User: The target is a DUF4468 domain-containing protein from Sporocytophaga.

Target sequence: MLRKSLQALVILLFIAFTSKGQNLPVDQNTGKITFINIVESAPLTEKDVFTIAQDFGKAKNWPVKSQDDAAYTIVFNAQIPVEYEAVKPGKKDKGVVKFTFSVFCKAGKYRYILTDFVHEGQNGAGSGGKLENTTADCGKDAMLAKSWVIIKNSTQTQVNALIEEFKKKVKEAQNDPAKKSDW

Starting minibinder: SRQAFLEVVIALLESIIAEMEQMAQDPEERRQILADMPPEILEMAGAPDGGSVDEDLPFFRKMLAKLREMLAEARAQNQQFQEAQTDEDFGPQ

Predicted starting complex, target first:
């Protein structure tokens, strides 16, 4: 009884601790990788945060996918660079991970949503496609399995850094008495 | 879901700790179980060298505490996700 239970526990513990390798948050209802949160931004108005969001995407050279000035909502076609080992030994491939970056602004709070993650190779490198996929669309002849994992981990790291950078821009405006009075 | 999985693992570990406390007088079997664990698990749970744990029952309690931390994080993430998706001011997504 106890020995069989301990053997099962060891297996389950191994799974629990090694499953940290799945770093990208997934919306359980849609199956899509989704970074989402609501952040307090008082005393900023919806226009204040909206302007910060517009400037943020402009500084990144991201095209605006859609913008609603009445609802204070902006959606960017965003991307981040990735670098990983090519199938040819000793060579590196480059690509981008494209995604949507949406900001929804209300008085005193905003919501961000990052989703629709897709990998594209550059300079003839194979394109992996949707990051939700376990295997890259271009196949194992064009993408090493370890490189597909590297792309997902790099995406996690860079997206978390982007989110923190945006939150910092909003936080700086919250703490700036001069900006509060210039609207 | 990760939350549901961790709940099952924690319940099993709690049951095993309770049995070990009841059987308290067989430390050699407990040591053998720890010796058979993969070093990666021992390192993650806070055992420094993966094969030499001086007190086996306190080690299982450390693992339980770590798993409870992981569960709290998973619950907070799920709650934050649900609140962000269903907030009445922003509407559903």
């Amino acid at each position: 009884m106890l020995r069989k239970s301990l053997q099962a526990l060891v297996i389950l513990l191994f799974i629990a601790f090694t499953s940290k390798g799945q770093n990208l948050p997934v919306d359980q209802n849609t199956g899509k990788i989704t970074f989402i949160n609501i952040v307090e931004s008082a005393p900023l108005t919806e226009k204040d945060v909206f302007t910060i969001a517009q400037d943020f995407g402009k500084a990144k050279n991201w095209p605006v996918k859609s913008q609603d000035d009445a609802a204070y909502t902006i959606v960017f076609n965003a991307q981040i660079p990735v670098e990983y080992e090519a199938v040819k030994p000793g060579k590196k491939d480059k690509g981008v991970v494209k995604f949507t970056f949406s900001v929804f602004c209300k008085a005193g709070k905003y919501r961000y949503i990052l989703t629709d993650f897709v990998h594209e190779g550059q300079n003839g490198a194979g394109s992996g496609g949707k990051l939700e996929n376990t295997t890259a669309d271009c196949g194992k002849d064009a993408m090493l399995a370890k490189s597909w994992v590297i792309i997902k981990n790099s995406t996690q790291t860079q997206v978390n850094a982007l989110i923190e950078e945006f939150k910092k821009k909003v936080k700086e405006a919250q703490n700036d008495p001069a900006k509060k009075s210039d609207w | 879901s990760r939350q549901a999985f961790l709940e099952v693992v924690i319940a099993l570990l709690e049951s095993i700790i309770a049995e070990m406390e009841q059987m308290a007088q067989d430390p050699e079997e407990r040591r053998q179980i720890l010796a058979d664990m993969p070093p990666e698990i021992l390192e993650m749970a806070g055992a420094p060298d993966g094969g030499s744990v001086d007190e086996d029952l306190p080690f299982f309690r450390k693992m339980l505490a770590k798993l409870r931390e992981m569960l709290a994080e998973a619950r907070a993430q799920n709650q934050q996700f649900q609140e962000a998706q269903t907030d009445e001011d922003f509407g559903p997504q």

All structures and binding outcomes here are computed, and none has been measured.

Tell me what p.Ala84Tyr/p.Asp89Leu in the binder does to affinity.

Model: It lowers predicted affinity. In the reference, our starting design, Ala84 nestles against target Ile36, Asn37 and Ile38, and Asp89 forms a salt bridge with target Lys109. The mutant has no reliable pose. Tyrosine may be too bulky, and leucine cannot pair with a charge.

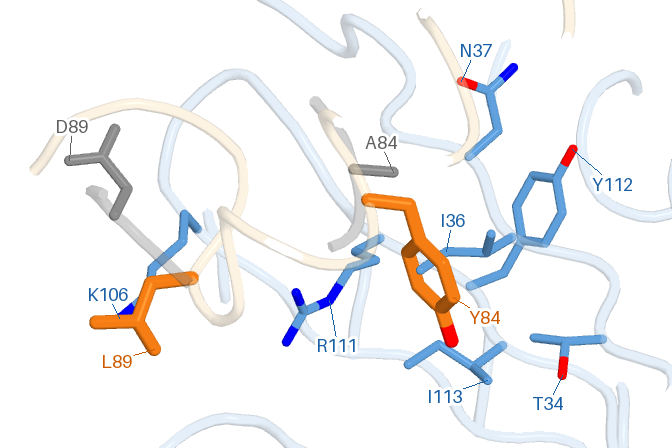
p.Ala84Tyr/p.Asp89Leu overlaid on the reference pose near target Ile36, Asn37 and Lys106, with old side chains gray, new ones orange and target residues blue. Only one of the repeated predictions is pictured each time, with dashes for its possible hydrogen bonds; a bond that most other predictions lack is treated as absent in the text.

User: Is p.Pro38Phe/p.Ala84Ile a gain-of-affinity change?

Model: No, predicted affinity falls. Binder Pro38 only grazes target Val10 and Phe14, while Ala84 sits close enough for a backbone hydrogen bond to target Arg111. Branched isoleucine could disturb that fit, but the mutant's placement is too uncertain to tell.

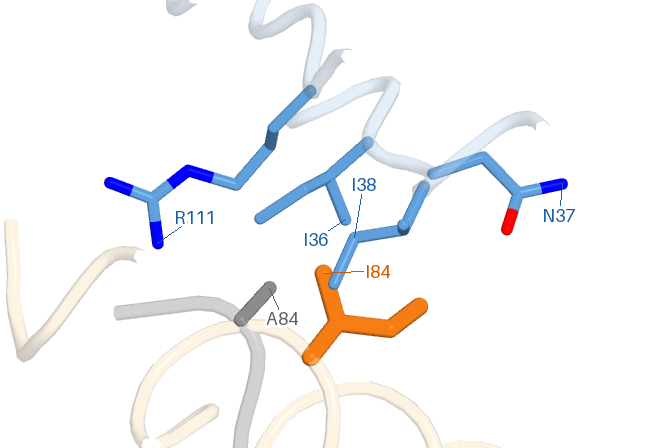
p.Ala84Ile beside target Ile36, Asn37, Ile38 and Arg111.

User: Would p.Val9Ile/p.Phe90Tyr be worth keeping?

Model: No, modelled binding declines. Binder Val9 rests on target Leu12, and Phe90 lies among target Ile38, Phe104, Lys106, Lys109, Tyr110 and Arg111. No dependable arrangement emerges for the mutant. Tyrosine's hydroxyl may suit that pocket poorly, though the larger Ile9 could also contribute.

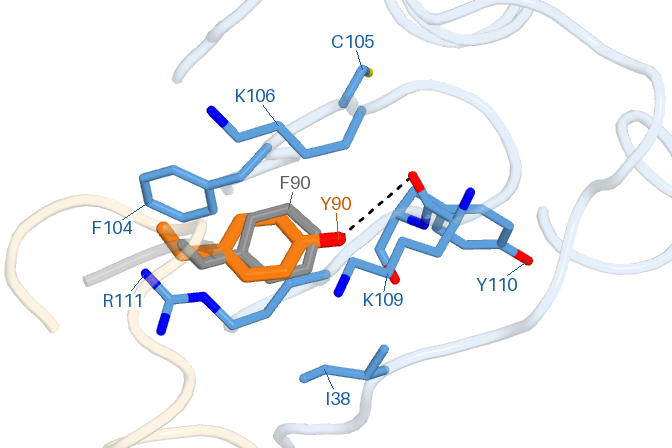
p.Phe90Tyr with target Ile38, Phe104 and Tyr110.

User: If we swap in p.Glu19Met/p.Gln80Arg, does the binder hold on differently?

Model: Yes, it is predicted to lose hold. Binder Glu19 contacts target Leu2, and Gln80 hydrogen-bonds to target Asn37 and the Ile36 backbone. Arginine is longer and its side chain cannot accept hydrogen bonds, a possible cause, although the mutant's own contacts are unresolved.

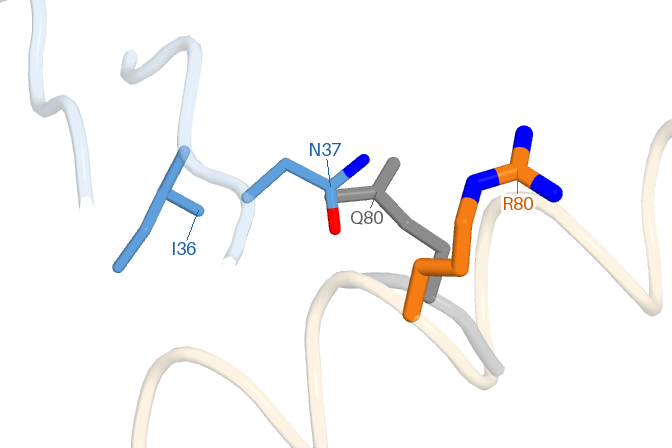
p.Gln80Arg next to target Ile36 and Asn37.

User: What does p.Gln85Asn/p.Phe90Gln do to affinity?

Model: It lowers the computed affinity, and no trustworthy pose results. Shorter asparagine may miss the hydrogen bond from binder Gln85 to target Asp27, while glutamine at 90 replaces a well-packed ring with a polar amide.

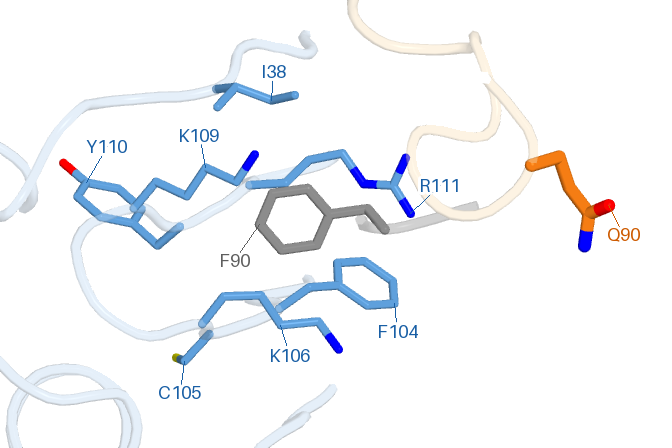
p.Phe90Gln overlaid on the reference pose near target Ile38, Phe104 and Tyr110.

User: Does p.Glu29Asp/p.Ala84Gln gain affinity?

Model: No, it is expected to reduce affinity. Binder Glu29 merely brushes target Arg3, so I suspect crowding by Gln84 against target Ile36 to Ile38. The mutant cannot be placed with confidence, so that remains an inference.

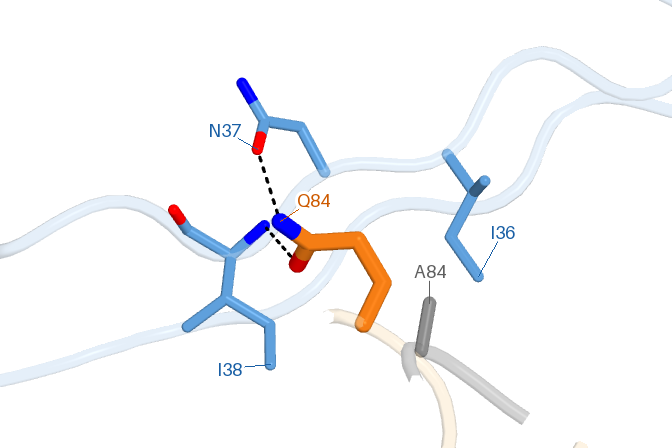
p.Ala84Gln against target Ile36, Asn37 and Ile38.

User: If p.Lys62Glu/p.Phe81Met were adopted, would it help binding?

Model: Yes, predicted binding improves, and this becomes the reference. Binder Met81 keeps phenylalanine's contacts with target Asp27, Thr34 and Ile36 and adds Pro25 and Val26, perhaps because a flexible chain follows this loop better. Binder Met63 also gains target Phe17, and Asn78 gains target Gln28. Position 62 makes no lasting contact either way, though its charge reversal could still matter.

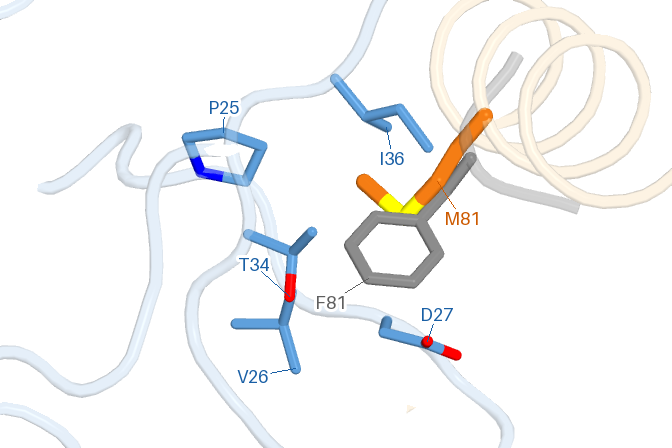
p.Phe81Met with target Pro25, Val26, Asp27, Thr34 and Ile36.

User: Does p.Glu40Lys/p.Ala84Thr change the binder's grip?

Model: Yes, the modelled grip weakens greatly, leaving no credible pose. Binder Glu40 only skims target Phe14. Even threonine may be too large for Ala84's place against target Ile36 to Ile38, but the charge reversal at 40 could share the blame.

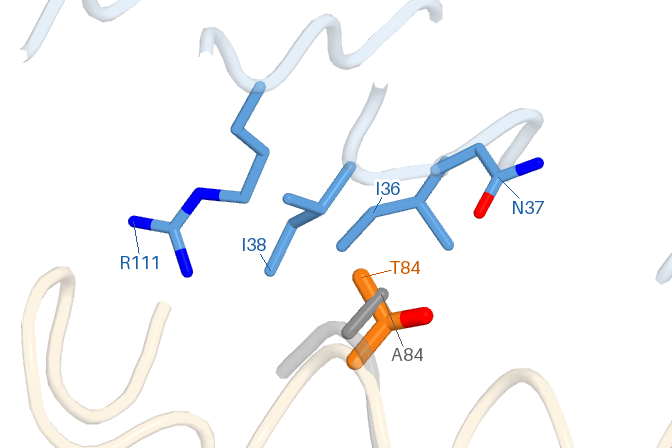
p.Ala84Thr near target Ile36, Asn37, Ile38 and Arg111.

User: Tell me what p.Ile16Thr/p.Met63Asp does to affinity.

Model: It leaves predicted affinity about unchanged, so the reference stays. Binder Ile16 lies against target Ser5, Leu6 and Leu9, whereas Thr16 just grazes Ala8. Asp63 gives up methionine's contacts with target Leu13 and Phe17. The pose shifts, bringing binder Val9 onto target Ile15 and Met37 onto target Leu2, which may offset the lost hydrophobic packing.

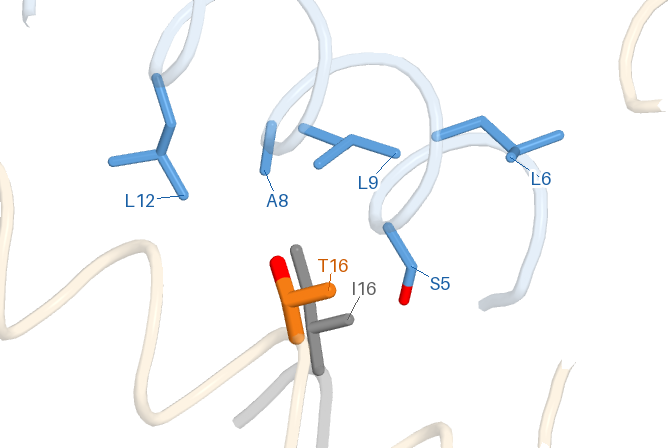
p.Ile16Thr beside target Ser5, Leu6, Ala8 and Leu9.

User: Is p.Ile33Trp/p.Gln85Pro a gain-of-affinity change?

Model: No, computed affinity drops sharply, and the binder's position becomes uncertain. Tryptophan adds bulk where binder Ile33 meets target Leu6. Proline removes Gln85's hydrogen bond to target Asp27 and may distort the end of the binder's fourth helix.

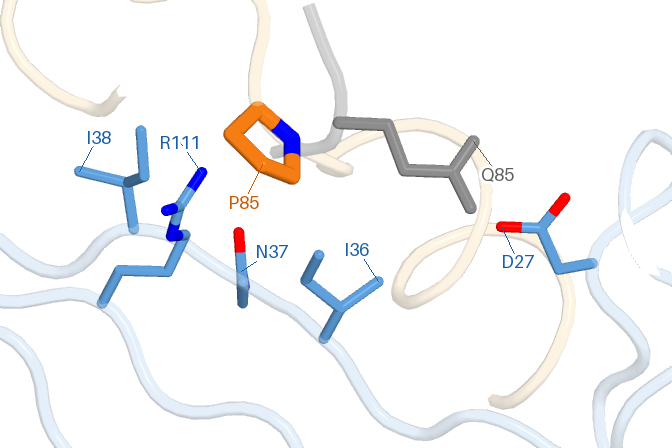
p.Gln85Pro near target Asp27 and Ile36.

User: Would p.Glu19Asp/p.Phe90Trp be worth adopting?

Model: No, predicted binding declines. Binder position 19 hardly reaches target Leu2 in either form. Trp90 meets the same target residues as phenylalanine, but binder Gly91 loses its backbone hydrogen bond to target Arg111, and Gln93 leaves target Ile113. The bigger ring may displace the tail, despite Asp89 gaining target Lys106.

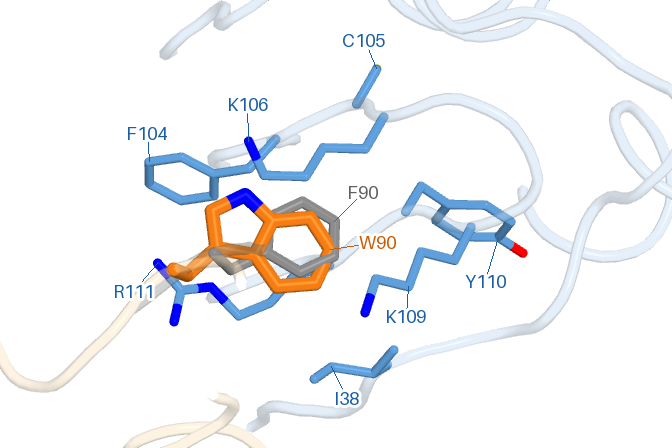
p.Phe90Trp among target Ile38, Phe104, Tyr110 and Arg111.

User: With p.Leu13Val/p.Glu19Gln swapped in, is the hold any different?

Model: Not really; it is predicted to be much as before, and the reference stands. Binder Val13 still contacts target Leu9, and Gln19 stays marginal at target Leu2. The pose moves, with binder Arg2 gaining a hydrogen bond to target Asn23 while Leu67 leaves target Phe17, among changes that seem to balance.

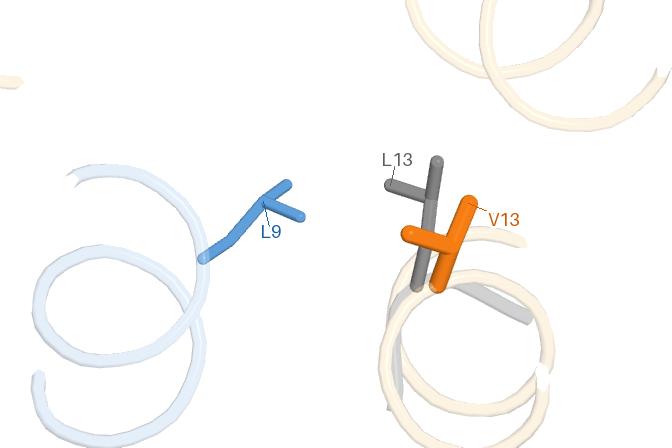
p.Leu13Val against target Leu9.

User: What does p.Asp56Ile/p.Gln85Leu do to affinity?

Model: It raises predicted affinity greatly, making this the new reference. Binder Leu85 gives up the hydrogen bond to target Asp27 but rests against Asp27 and Ile36, suggesting that nonpolar packing serves well here. Binder Met37 and Pro38 gain target Leu6, and Asp36 gains target Arg3, while Asp87 loses its salt bridge to target Lys109. Position 56 has no stable target contact before or after, but may act indirectly, so the credit cannot be assigned.

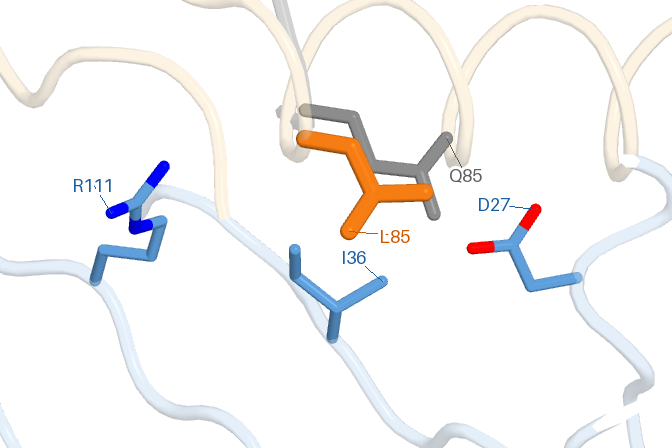
p.Gln85Leu with target Asp27, Ile36 and Arg111.

User: Does p.Arg2Phe/p.Asp87Trp bring a gain in affinity?

Model: No, it reduces modelled affinity. Binder position 2 remains at the fringe of target Ala16, Ser19 and Asn23. Trp87 keeps target Ile38 and adds Lys109, while binder Asp89 slips off target Lys106. Removing a negative charge near these lysines may cost more than the added packing returns.

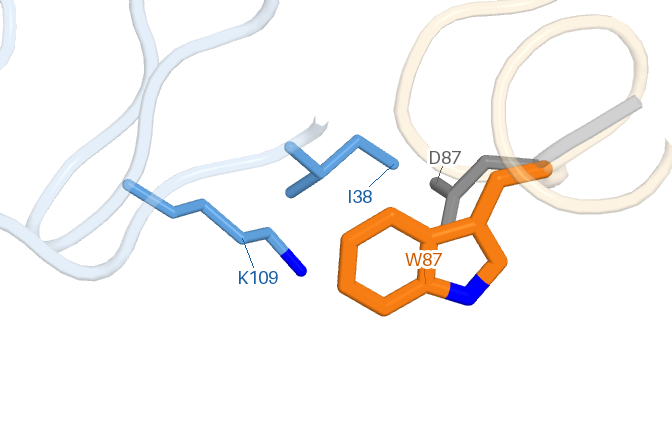
p.Asp87Trp beside target Ile38 and Lys109.

User: If p.Met37Trp/p.Met70Leu were adopted, would it be worth keeping?

Model: No, predicted binding declines steeply. Binder Trp37 still touches target Leu6, and Leu70 still touches target Phe17. Binder Met63 loses target Leu13 and Gln93 gains target Arg111, but these small changes do not explain so large a fall.

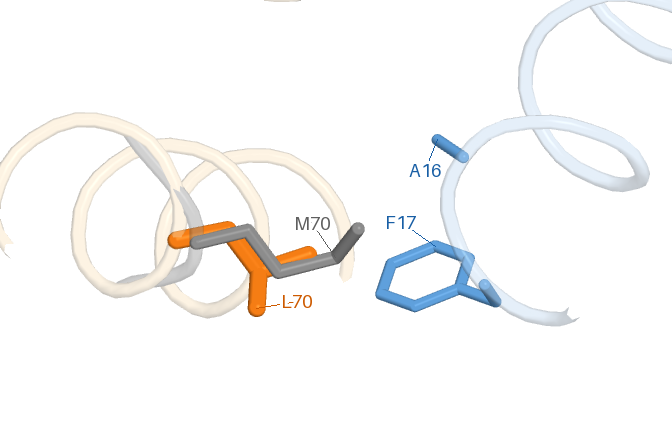
p.Met70Leu near target Ala16 and Phe17.

User: If we swap in p.Met81Leu/p.Phe90Ile, does the binder hold on differently?

Model: Yes, its predicted hold is far weaker. Binder Leu81 keeps target Asp27 and Ile36 but loses Pro25, Val26 and Thr34, while Ile90 no longer reaches target Phe104 or Lys106. Both branched side chains seem to cover their sites less fully, and binder Asp87's added bonds to target Lys109 and Arg111 evidently do not compensate.

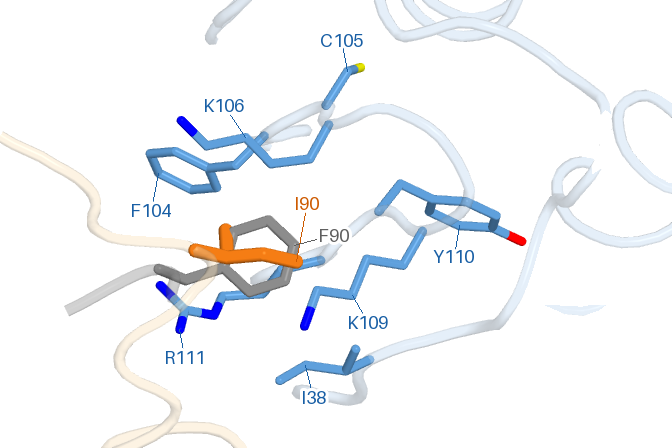
p.Phe90Ile among target Ile38, Phe104, Lys106 and Tyr110.

User: Which design is best overall?

Model: The one carrying p.Asp56Ile/p.Lys62Glu/p.Phe81Met/p.Gln85Leu, which has a confidently modelled interface and is predicted to bind far better than the start.

Final sequence: SRQAFLEVVIALLESIIAEMEQMAQDPEERRQILADMPPEILEMAGAPDGGSVDEILPFFREMLAKLREMLAEARAQNQQMQEALTDEDFGPQ

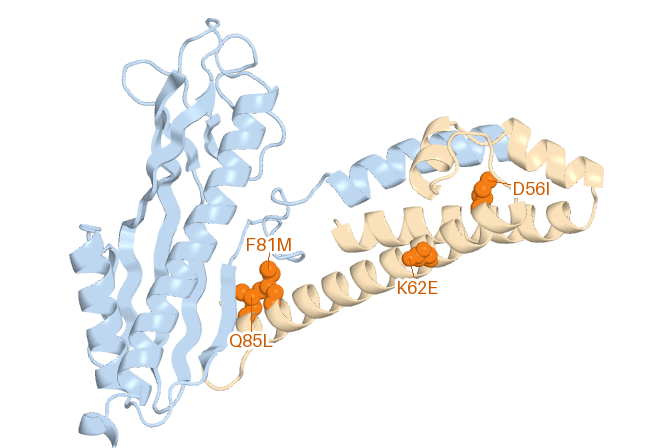
The final complex, with the target pale blue, the binder pale orange and side chains that differ from the start as orange spheres.

User: What does this target want from a binder?

Model: The predictions favor a close fit against its strands and nearby loop. That means flexible, nonpolar Met81 along target Pro25 to Asp27, Leu85 against target Asp27 and Ile36, small Ala84 beside target Ile36 to Ile38, and Phe90 by target Phe104 and Tyr110. Polar anchors complete the fit, with Gln80's amide at target Asn37, acidic Asp89 at target Lys109, and the backbones of Ala84 and Gly91 at target Arg111.

The target's N-terminal helix is covered by hydrophobic binder residues, including Phe5, Leu12, Met37 and Met70, with some tolerance for change at 13, 16 and 63.

The predictions argue against enlarging Ala84, replacing Phe90, putting asparagine or proline at 85, or introducing tryptophan at 33, 37 or 87. Every mutation came with a partner, so these preferences are inferred, with the most consistent support at 84 and 90.